The target was an FCP1 homology domain-containing protein from Acinetobacter, possibly one domain of a longer chain. The site combined a cluster of acidic residues, a tryptophan-bearing loop and neighboring helices.

Target sequence: MILLLDIDGVLETSPSWKKPEFLEDKFYKFNESSLKNLIEIIDKINPEIILTTTHRVNYNLMEWNQIFELRGIHVGKISKINDVKKAIDIKKRNVEIEEWFSNNRTAEFLILDDDKSLNELTDNLKNHWIQIDAMLGITESIKNQILEKINNFNYR

Starting 65-residue minibinder: MSEFEREEKAYRKKLRGIIKSYRDIVRRNSPGAGDDEKEYKLLELMDEKLPMQTLTFLRKNPDVL

Backbone model:
Amino acid sequence: MILLLDIDGVLETSPSWKKPEFLEDKFYKFNESSLKNLIEIIDKINPEIILTTTHRVNYNLMEWNQIFELRGIHVGKISKINDVKKAIDIKKRNVEIEEWFSNNRTAEFLILDDDKSLNELTDNLKNHWIQIDAMLGITESIKNQILEKINNFNYR
Amino acid sequence: MSEFEREEKAYRKKLRGIIKSYRDIVRRNSPGAGDDEKEYKLLELMDEKLPMQTLTFLRKNPDVL
């Protein structure tokens, strides 16, 4: 099971015009509800996490593991959606996900993202999108939707 | 209009002003450049001057550009 995971608007829910809080590693303090709910999801399904966040260009995978571990997130496998190295080369989120899917023909994935460009996904991919409210992040209701959708994959 | 909506509207207006100033810089520094070259130079200037939080917002809200 794969989770395509964004950070801004999913785990970090501060408005862009306000100064975010940081932990000692100088990365964002995550929204408490989002963090709790993500940890519960990980404990239940042990997913592979694929980072879609624009921040992915600033850290290698070892550093991403350290960022997650400091926040209590323990994931067996973490990777990036692509090998883009510069923020200016990152494409629109829908384009990046369509390109990823063209090279990764799996049916067992969900997209956790607030980015409105995902309304432009093909219907097949859009059915994998759990649309997040950027102000709320991963709520308990969103967690329940995720777990229900994963259960339906297992019955198919 | 909520306080959040007023704050977002003000932030968008501020960013449009900043982006306009960057477009003016690019135009002055690149006379005769085509539109595609000017757009790439704008993106380079934004990447140099703006924090990642702002760049992330602009990617999700391309109407501001």
């Amino acid at each position: 099971m794969i989770l395509l995971l964004d950070i801004d608007g999913v785990l970090e829910t501060s408005p862009s015009w306000k100064k975010p809080e940081f932990l000692e590693d100088k990365f964002y303090k995550f929204n408490e509800s989002s963090l709790k709910n993500l940890i519960e999801i990980i404990d239940k399904i042990n997913p592979e996490i694929i980072l879609t966040t624009t921040h992915r260009v600033n850290y290698n995978l070892m550093e991403w593991n350290q960022i997650f571990e400091l926040r209590g997130i323990h994931v067996g496998k973490i990777s990036k959606i692509n090998d883009v190295k510069k923020a200016i080369d990152i494409k629109k989120r829908n384009v990046e996900i369509e390109e990823w899917f063209s090279n990764n023909r799996t049916a067992e994935f969900l997209i956790l993202d607030d980015d409105k460009s995902l309304n432009e996904l093909t219907d097949n991919l859009k059915n994998h999108w759990i649309q997040i409210d950027a102000m709320l992040g991963i709520t308990e209701s969103i967690k329940n939707q995720i777990l229900e959708k994963i259960n339906n994959f297992n019955y198919r | 209009m909520s306080e959040f909506e007023r704050e977002e509207k003000a932030y968008r207006k501020k960013l449009r002003g900043i982006i306009k100033s960057y477009r003016d810089i690019v135009r002055r520094n690149s006379p005769g450049a085509g539109d595609d070259e000017k757009e790439y130079k704008l993106l380079e200037l934004m990447d140099e001057k703006l924090p990642m939080q702002t760049l992330t917002f602009l990617r999700k809200n391309p109407d501001v550009l």

The binder's first helix lay along the target loop around W17, its second passed target I88, and its third faced the acidic cluster around target D6, D8 and D114. All structures and binding effects described here were predicted by computation, not measured in a laboratory.

The first candidate carried L43Q in the second helix, where leucine only grazed target I88. It scored below the starting design, which remained the running best. The glutamine rested against I88, and binder D47 gained a hydrogen bond to that residue's backbone, so the contacts did not explain the decline.

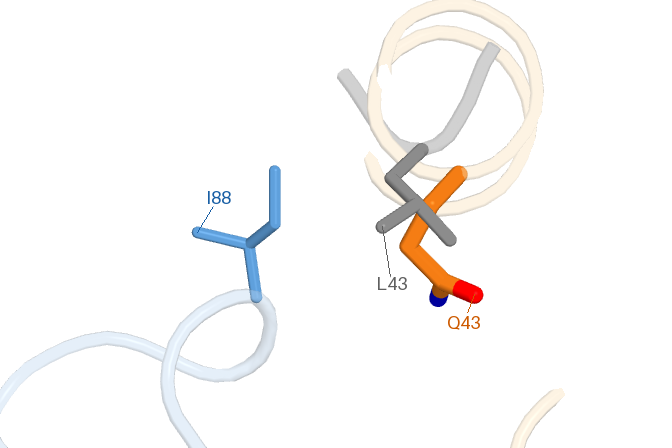
L43Q beside target I88, with the old side chain in gray, the new one in orange and target residues in blue. Each close-up shows one of several predicted models, with close polar atoms joined by dashes; a bond that most other predictions lack is treated as absent in the text.

K60D reversed a charge in the third helix. The lysine formed salt bridges with target D6 and D114, hydrogen-bonded to the backbone of D8 and lay against D115. The calculation strongly disfavored the change, and the binder could not be placed reliably. An aspartate would probably be repelled by the same carboxylates that had attracted lysine.

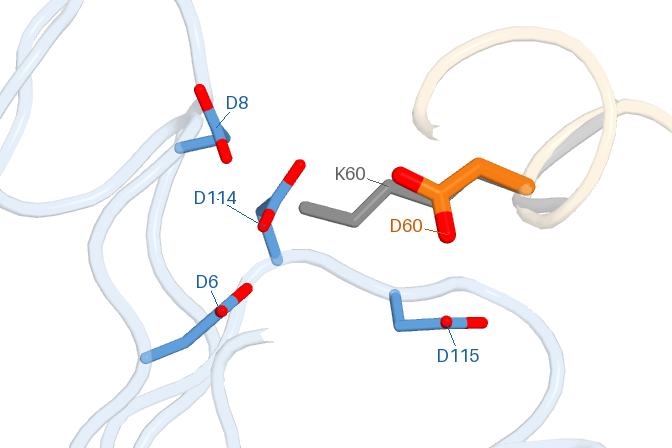
K60D laid onto the earlier design's pose, with target D6, D8, D114 and D115.

Next came E8Q with K60R. Binder E8, in the first helix, leaned on target W17, while K60 reached into the aspartate cluster. This candidate scored far below the running best and yielded no dependable binding geometry. Arginine kept the positive charge, but its broad guanidinium group may have fitted poorly where lysine's compact tip had sat. E8Q could also have contributed.

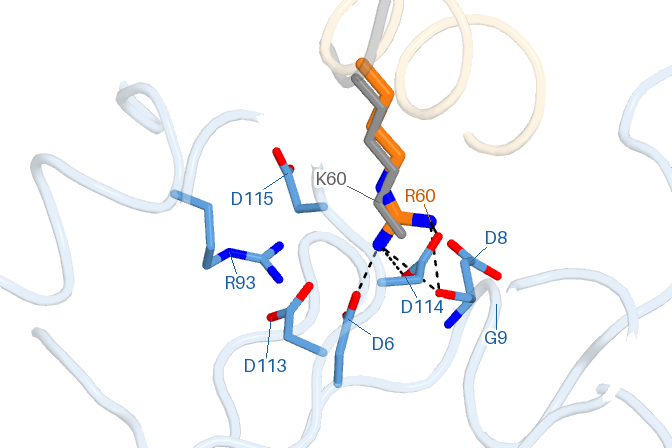
K60R among target D6, D8, R93, D113, D114 and D115.

E7R and R59M were tried together. Binder E7 touched and hydrogen-bonded to target W17, and R59, in the third helix, hydrogen-bonded to the backbone of target A87 and I90. The pair was heavily disfavored, and the binder's position became uncertain. A methionine side chain cannot donate those hydrogen bonds, and arginine reversed the charge at position 7; either might have been responsible.

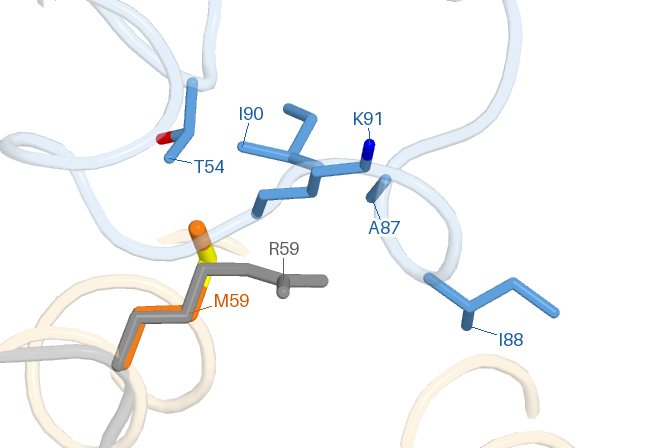
R59M laid onto the earlier design's pose, near target T54, A87, I88, I90 and K91.

M52I put a branched side chain in the third helix, where methionine contacted target H55 and A87. It scored about level with the running best and was not kept. Isoleucine met target T54 and H55, binder R59 gained a hydrogen bond to T54, and binder Q53 lost touch with target P20. These small shifts apparently balanced out.

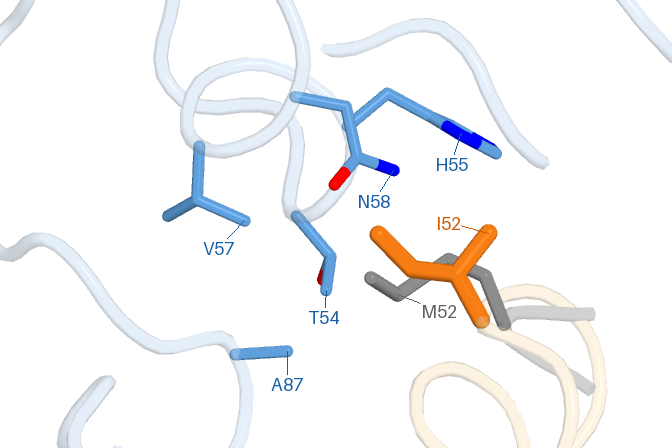
M52I with target T54, H55, V57, N58 and A87.

T56Q lengthened a third-helix residue that sat against target D8 and hydrogen-bonded to T54. The calculation disfavored it. Glutamine hydrogen-bonded to both of those residues and also reached target H55, so the contacts alone would have suggested a gain. Holding a longer, more flexible side chain in place may have cost more than it returned.

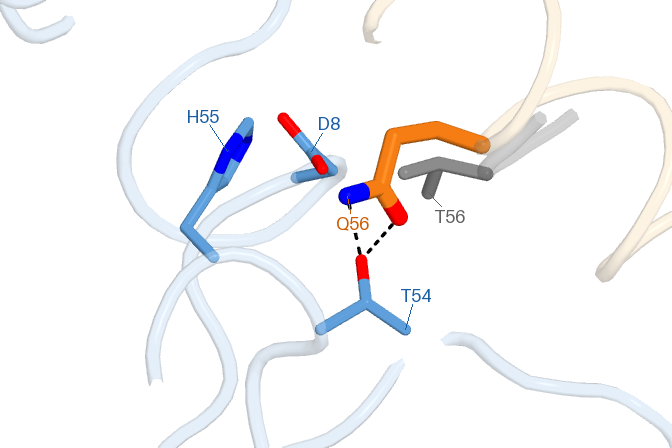
T56Q with target D8, T54 and H55.

The following candidate, Q53K, also altered the third helix. The glutamine hydrogen-bonded to the backbone of target P15, S16 and K18 and touched S16 and P20. This change scored above the starting design and became the running best. Lysine took different partners, forming salt bridges with target D8 and E12, hydrogen-bonding to the S14 backbone and lying against Y28. Its charge probably suited acidic residues with which the neutral glutamine had not paired.

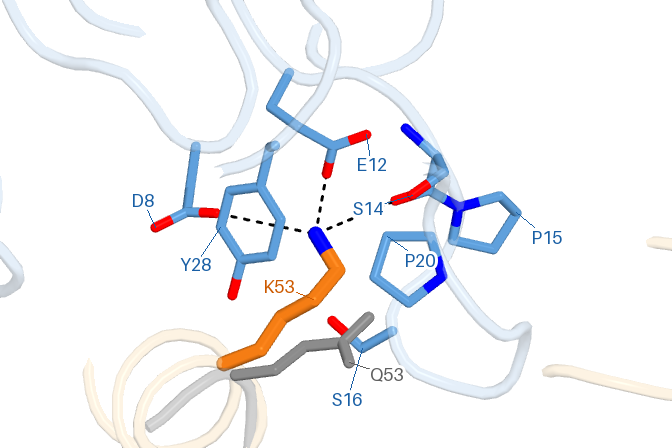
Q53K with target D8, E12, S14, P15, S16, P20 and Y28.

L43Q then returned alongside D47I. In the running best, both L43 and D47 rested on target I88 from the second helix. The calculation favored the pair, and both changes were carried forward. Q43 stayed on I88, while I47 covered both A87 and I88. Binder K53 also picked up target S16, and M52 let go of A87. Replacing a carboxylate with a hydrocarbon plausibly suited this nonpolar patch. L43Q had been disfavored alone in an earlier background, but D47I was never tested separately, so the gain belonged to the pair.

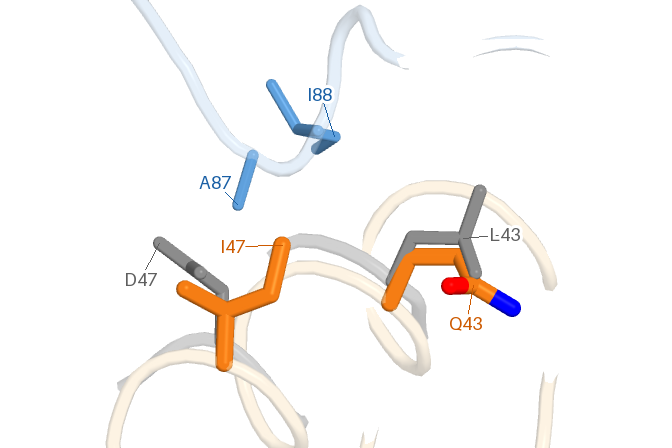
D47I and L43Q against target A87 and I88.

E7N and F57L changed the first and third helices. Binder E7 now had a salt bridge to target K18 as well as its W17 contacts, and F57 lay against target S16. The candidate fell far below the running best, with no trustworthy placement on the target. Removing a charge and an aromatic ring together may have loosened the hold on this loop.

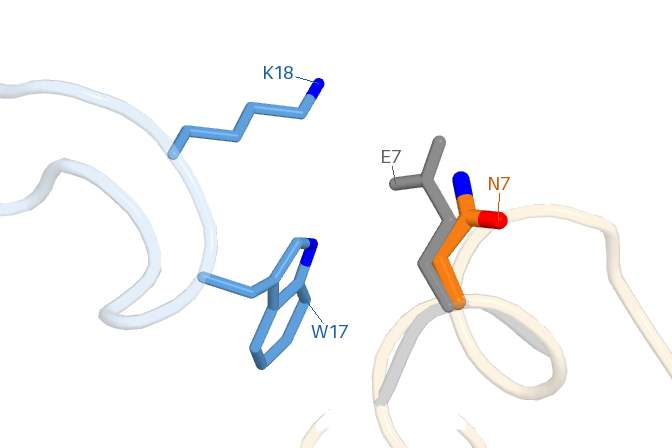
E7N laid onto the earlier design's pose, beside target W17 and K18.

K60E placed glutamate where lysine paired with target D6 and D114. It was strongly disfavored by the calculation. The new carboxylate sat close to the like charges of target D6, D114 and D115, and binder K53 lost its salt bridge to target D8. As with K60D, repulsion was the likely cause, and the longer acidic side chain did not escape it.

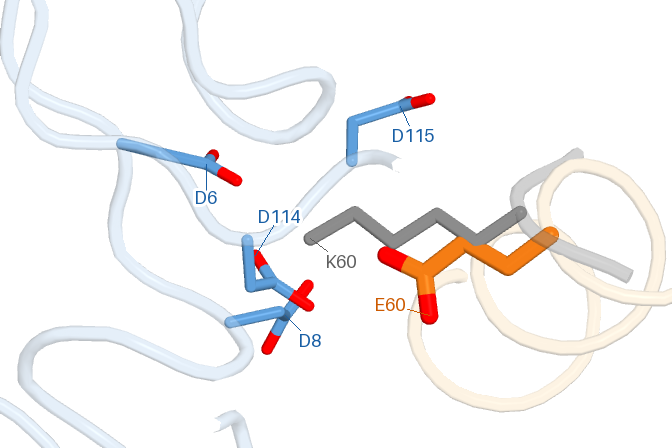
K60E among target D6, D8, D114 and D115.

Another candidate combined E8K, at the binder glutamate touching target W17, with F57Y, at the phenylalanine touching target S16. It scored above the running best and replaced it. Both new side chains kept the same partners, while binder E7 lost its hydrogen bond to W17 and K53 lost its salt bridge to target D8. The contacts therefore offered no clear explanation. A more positive binder may have suited the acidic site, or tyrosine's hydroxyl the polar loop, but neither change was isolated.

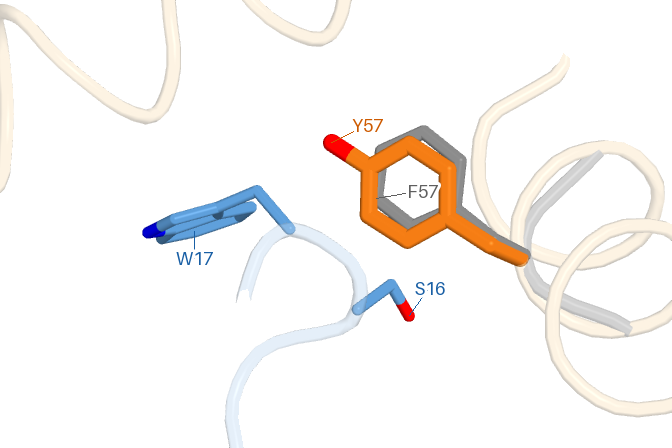
F57Y beside target S16 and W17.

R59L and K60N replaced adjacent basic residues. Binder R59 held the backbone of target A87 and I90, and K60 engaged the aspartate cluster, though it also lay near the positive target R93. The calculation disfavored this candidate by a wide margin. Leucine merely brushed target T54, I90 and K91, asparagine scarcely reached D115, and binder E7 slipped off target W17. The shorter, neutral side chains evidently could not sustain the salt bridges and backbone hydrogen bonds.

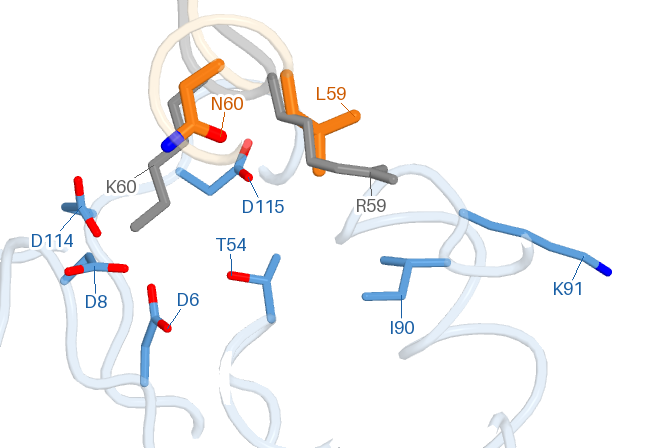
K60N and R59L with target D6, D8, T54, I90, K91, D114 and D115.

F4E and Y40D exchanged aromatic residues for acidic ones. Binder F4, in the first helix, nestled against target P15, W17 and M135, and Y40, in the second, covered target I88. The result scored far below the running best. E4 touched and hydrogen-bonded to W17 and formed a salt bridge with target K18, but gave up P15 and M135, while D40 made no lasting contact. The new polar bonds probably could not repay the lost hydrophobic burial.

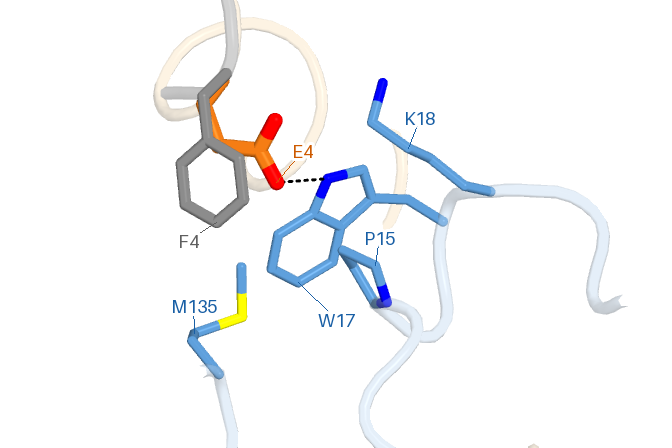
F4E with target P15, W17, K18 and M135.

K8Y and Y11W enlarged two first-helix side chains. Binder K8 touched target W17, and Y11 touched both S16 and W17. This pair was sharply disfavored. The new rings kept those partners, but binder K53 moved from target S14 and Y28 toward P15, K18 and P20, and M52 lost target T54. Extra bulk against the loop may have disturbed the seating of the third helix.

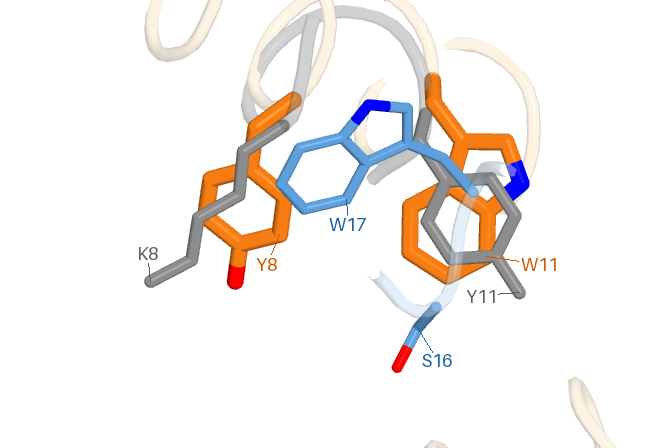
Y11W and K8Y beside target S16 and W17.

M52F came with K53H. Binder M52 lay against target T54 and H55, while K53 formed a salt bridge with target E12, hydrogen-bonded to S14 and touched S16 and Y28. The candidate scored far below the running best. Phenylalanine extended to target V57 and N58, and binder E7 regained its hydrogen bond to W17, but histidine only skimmed S16 and Y28. Shorter and usually uncharged, it had lost lysine's polar links. That was a likely cost, although a penalty from phenylalanine could not be excluded.

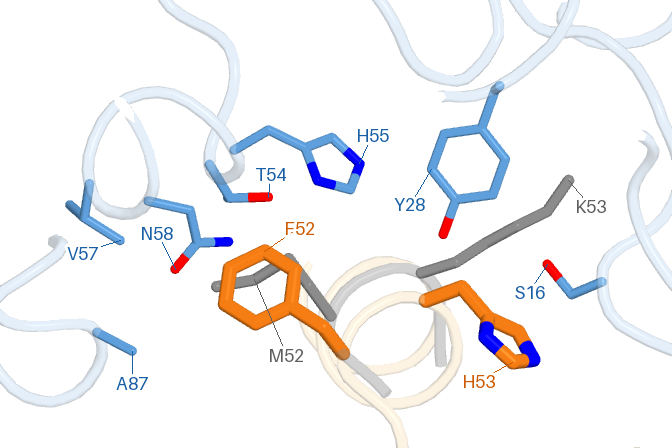
K53H and M52F with target S16, Y28, T54, H55, V57, N58 and A87.

Y11L removed the ring that lay against target S16 and W17. The calculation strongly disfavored it. Leucine touched the same residues, but binder F4 lost target P15, and K53 lost its S16 contact and a hydrogen bond to S14. Binder E7's hydrogen bond to W17 and K53's salt bridge to target D8 returned without rescuing the design. Together with the tryptophan candidate, this suggested that tyrosine's particular shape helped seat the loop.

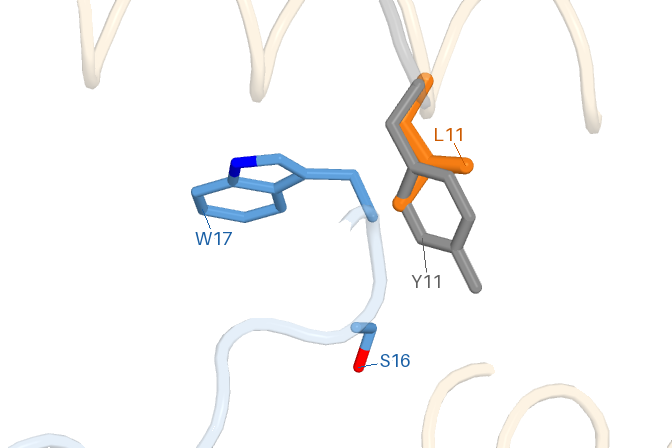
Y11L beside target S16 and W17.

The best design overall carried E8K, L43Q, D47I, Q53K and F57Y. It scored far above the starting design, and its interface was predicted with confidence.

Final sequence: MSEFEREKKAYRKKLRGIIKSYRDIVRRNSPGAGDDEKEYKLQELMIEKLPMKTLTYLRKNPDVL

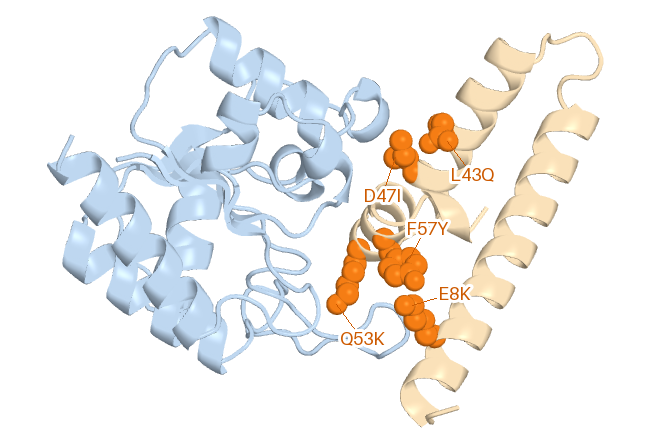
The whole final complex, with the target in pale blue, the binder in pale orange and side chains differing from the start as orange spheres.

The predictions favored a binder that presented lysines to the target's acidic residues: K60 to D6 and D114, and K53 to E12 and the adjoining loop. Acids at binder position 60 were strongly disfavored, and even arginine fared badly in its one pairing. Nearby, the favored designs kept R59 for hydrogen bonds to the target backbone and the small T56 against target T54, while position 52 accepted methionine or isoleucine.

Along the target's P15, S16 and W17, the predictions favored binder F4 and Y11, supported by E7 near target K18 and by K8 and Y57 as a pair. Over target A87 and I88, they favored nonpolar cover from Y40 and I47, accompanied by Q43. The changes to avoid were trading interface rings for acids, shortening the basic side chains, and replacing Y11 with leucine or, alongside K8Y, with tryptophan. Additional contacts alone were no guarantee of better predicted binding.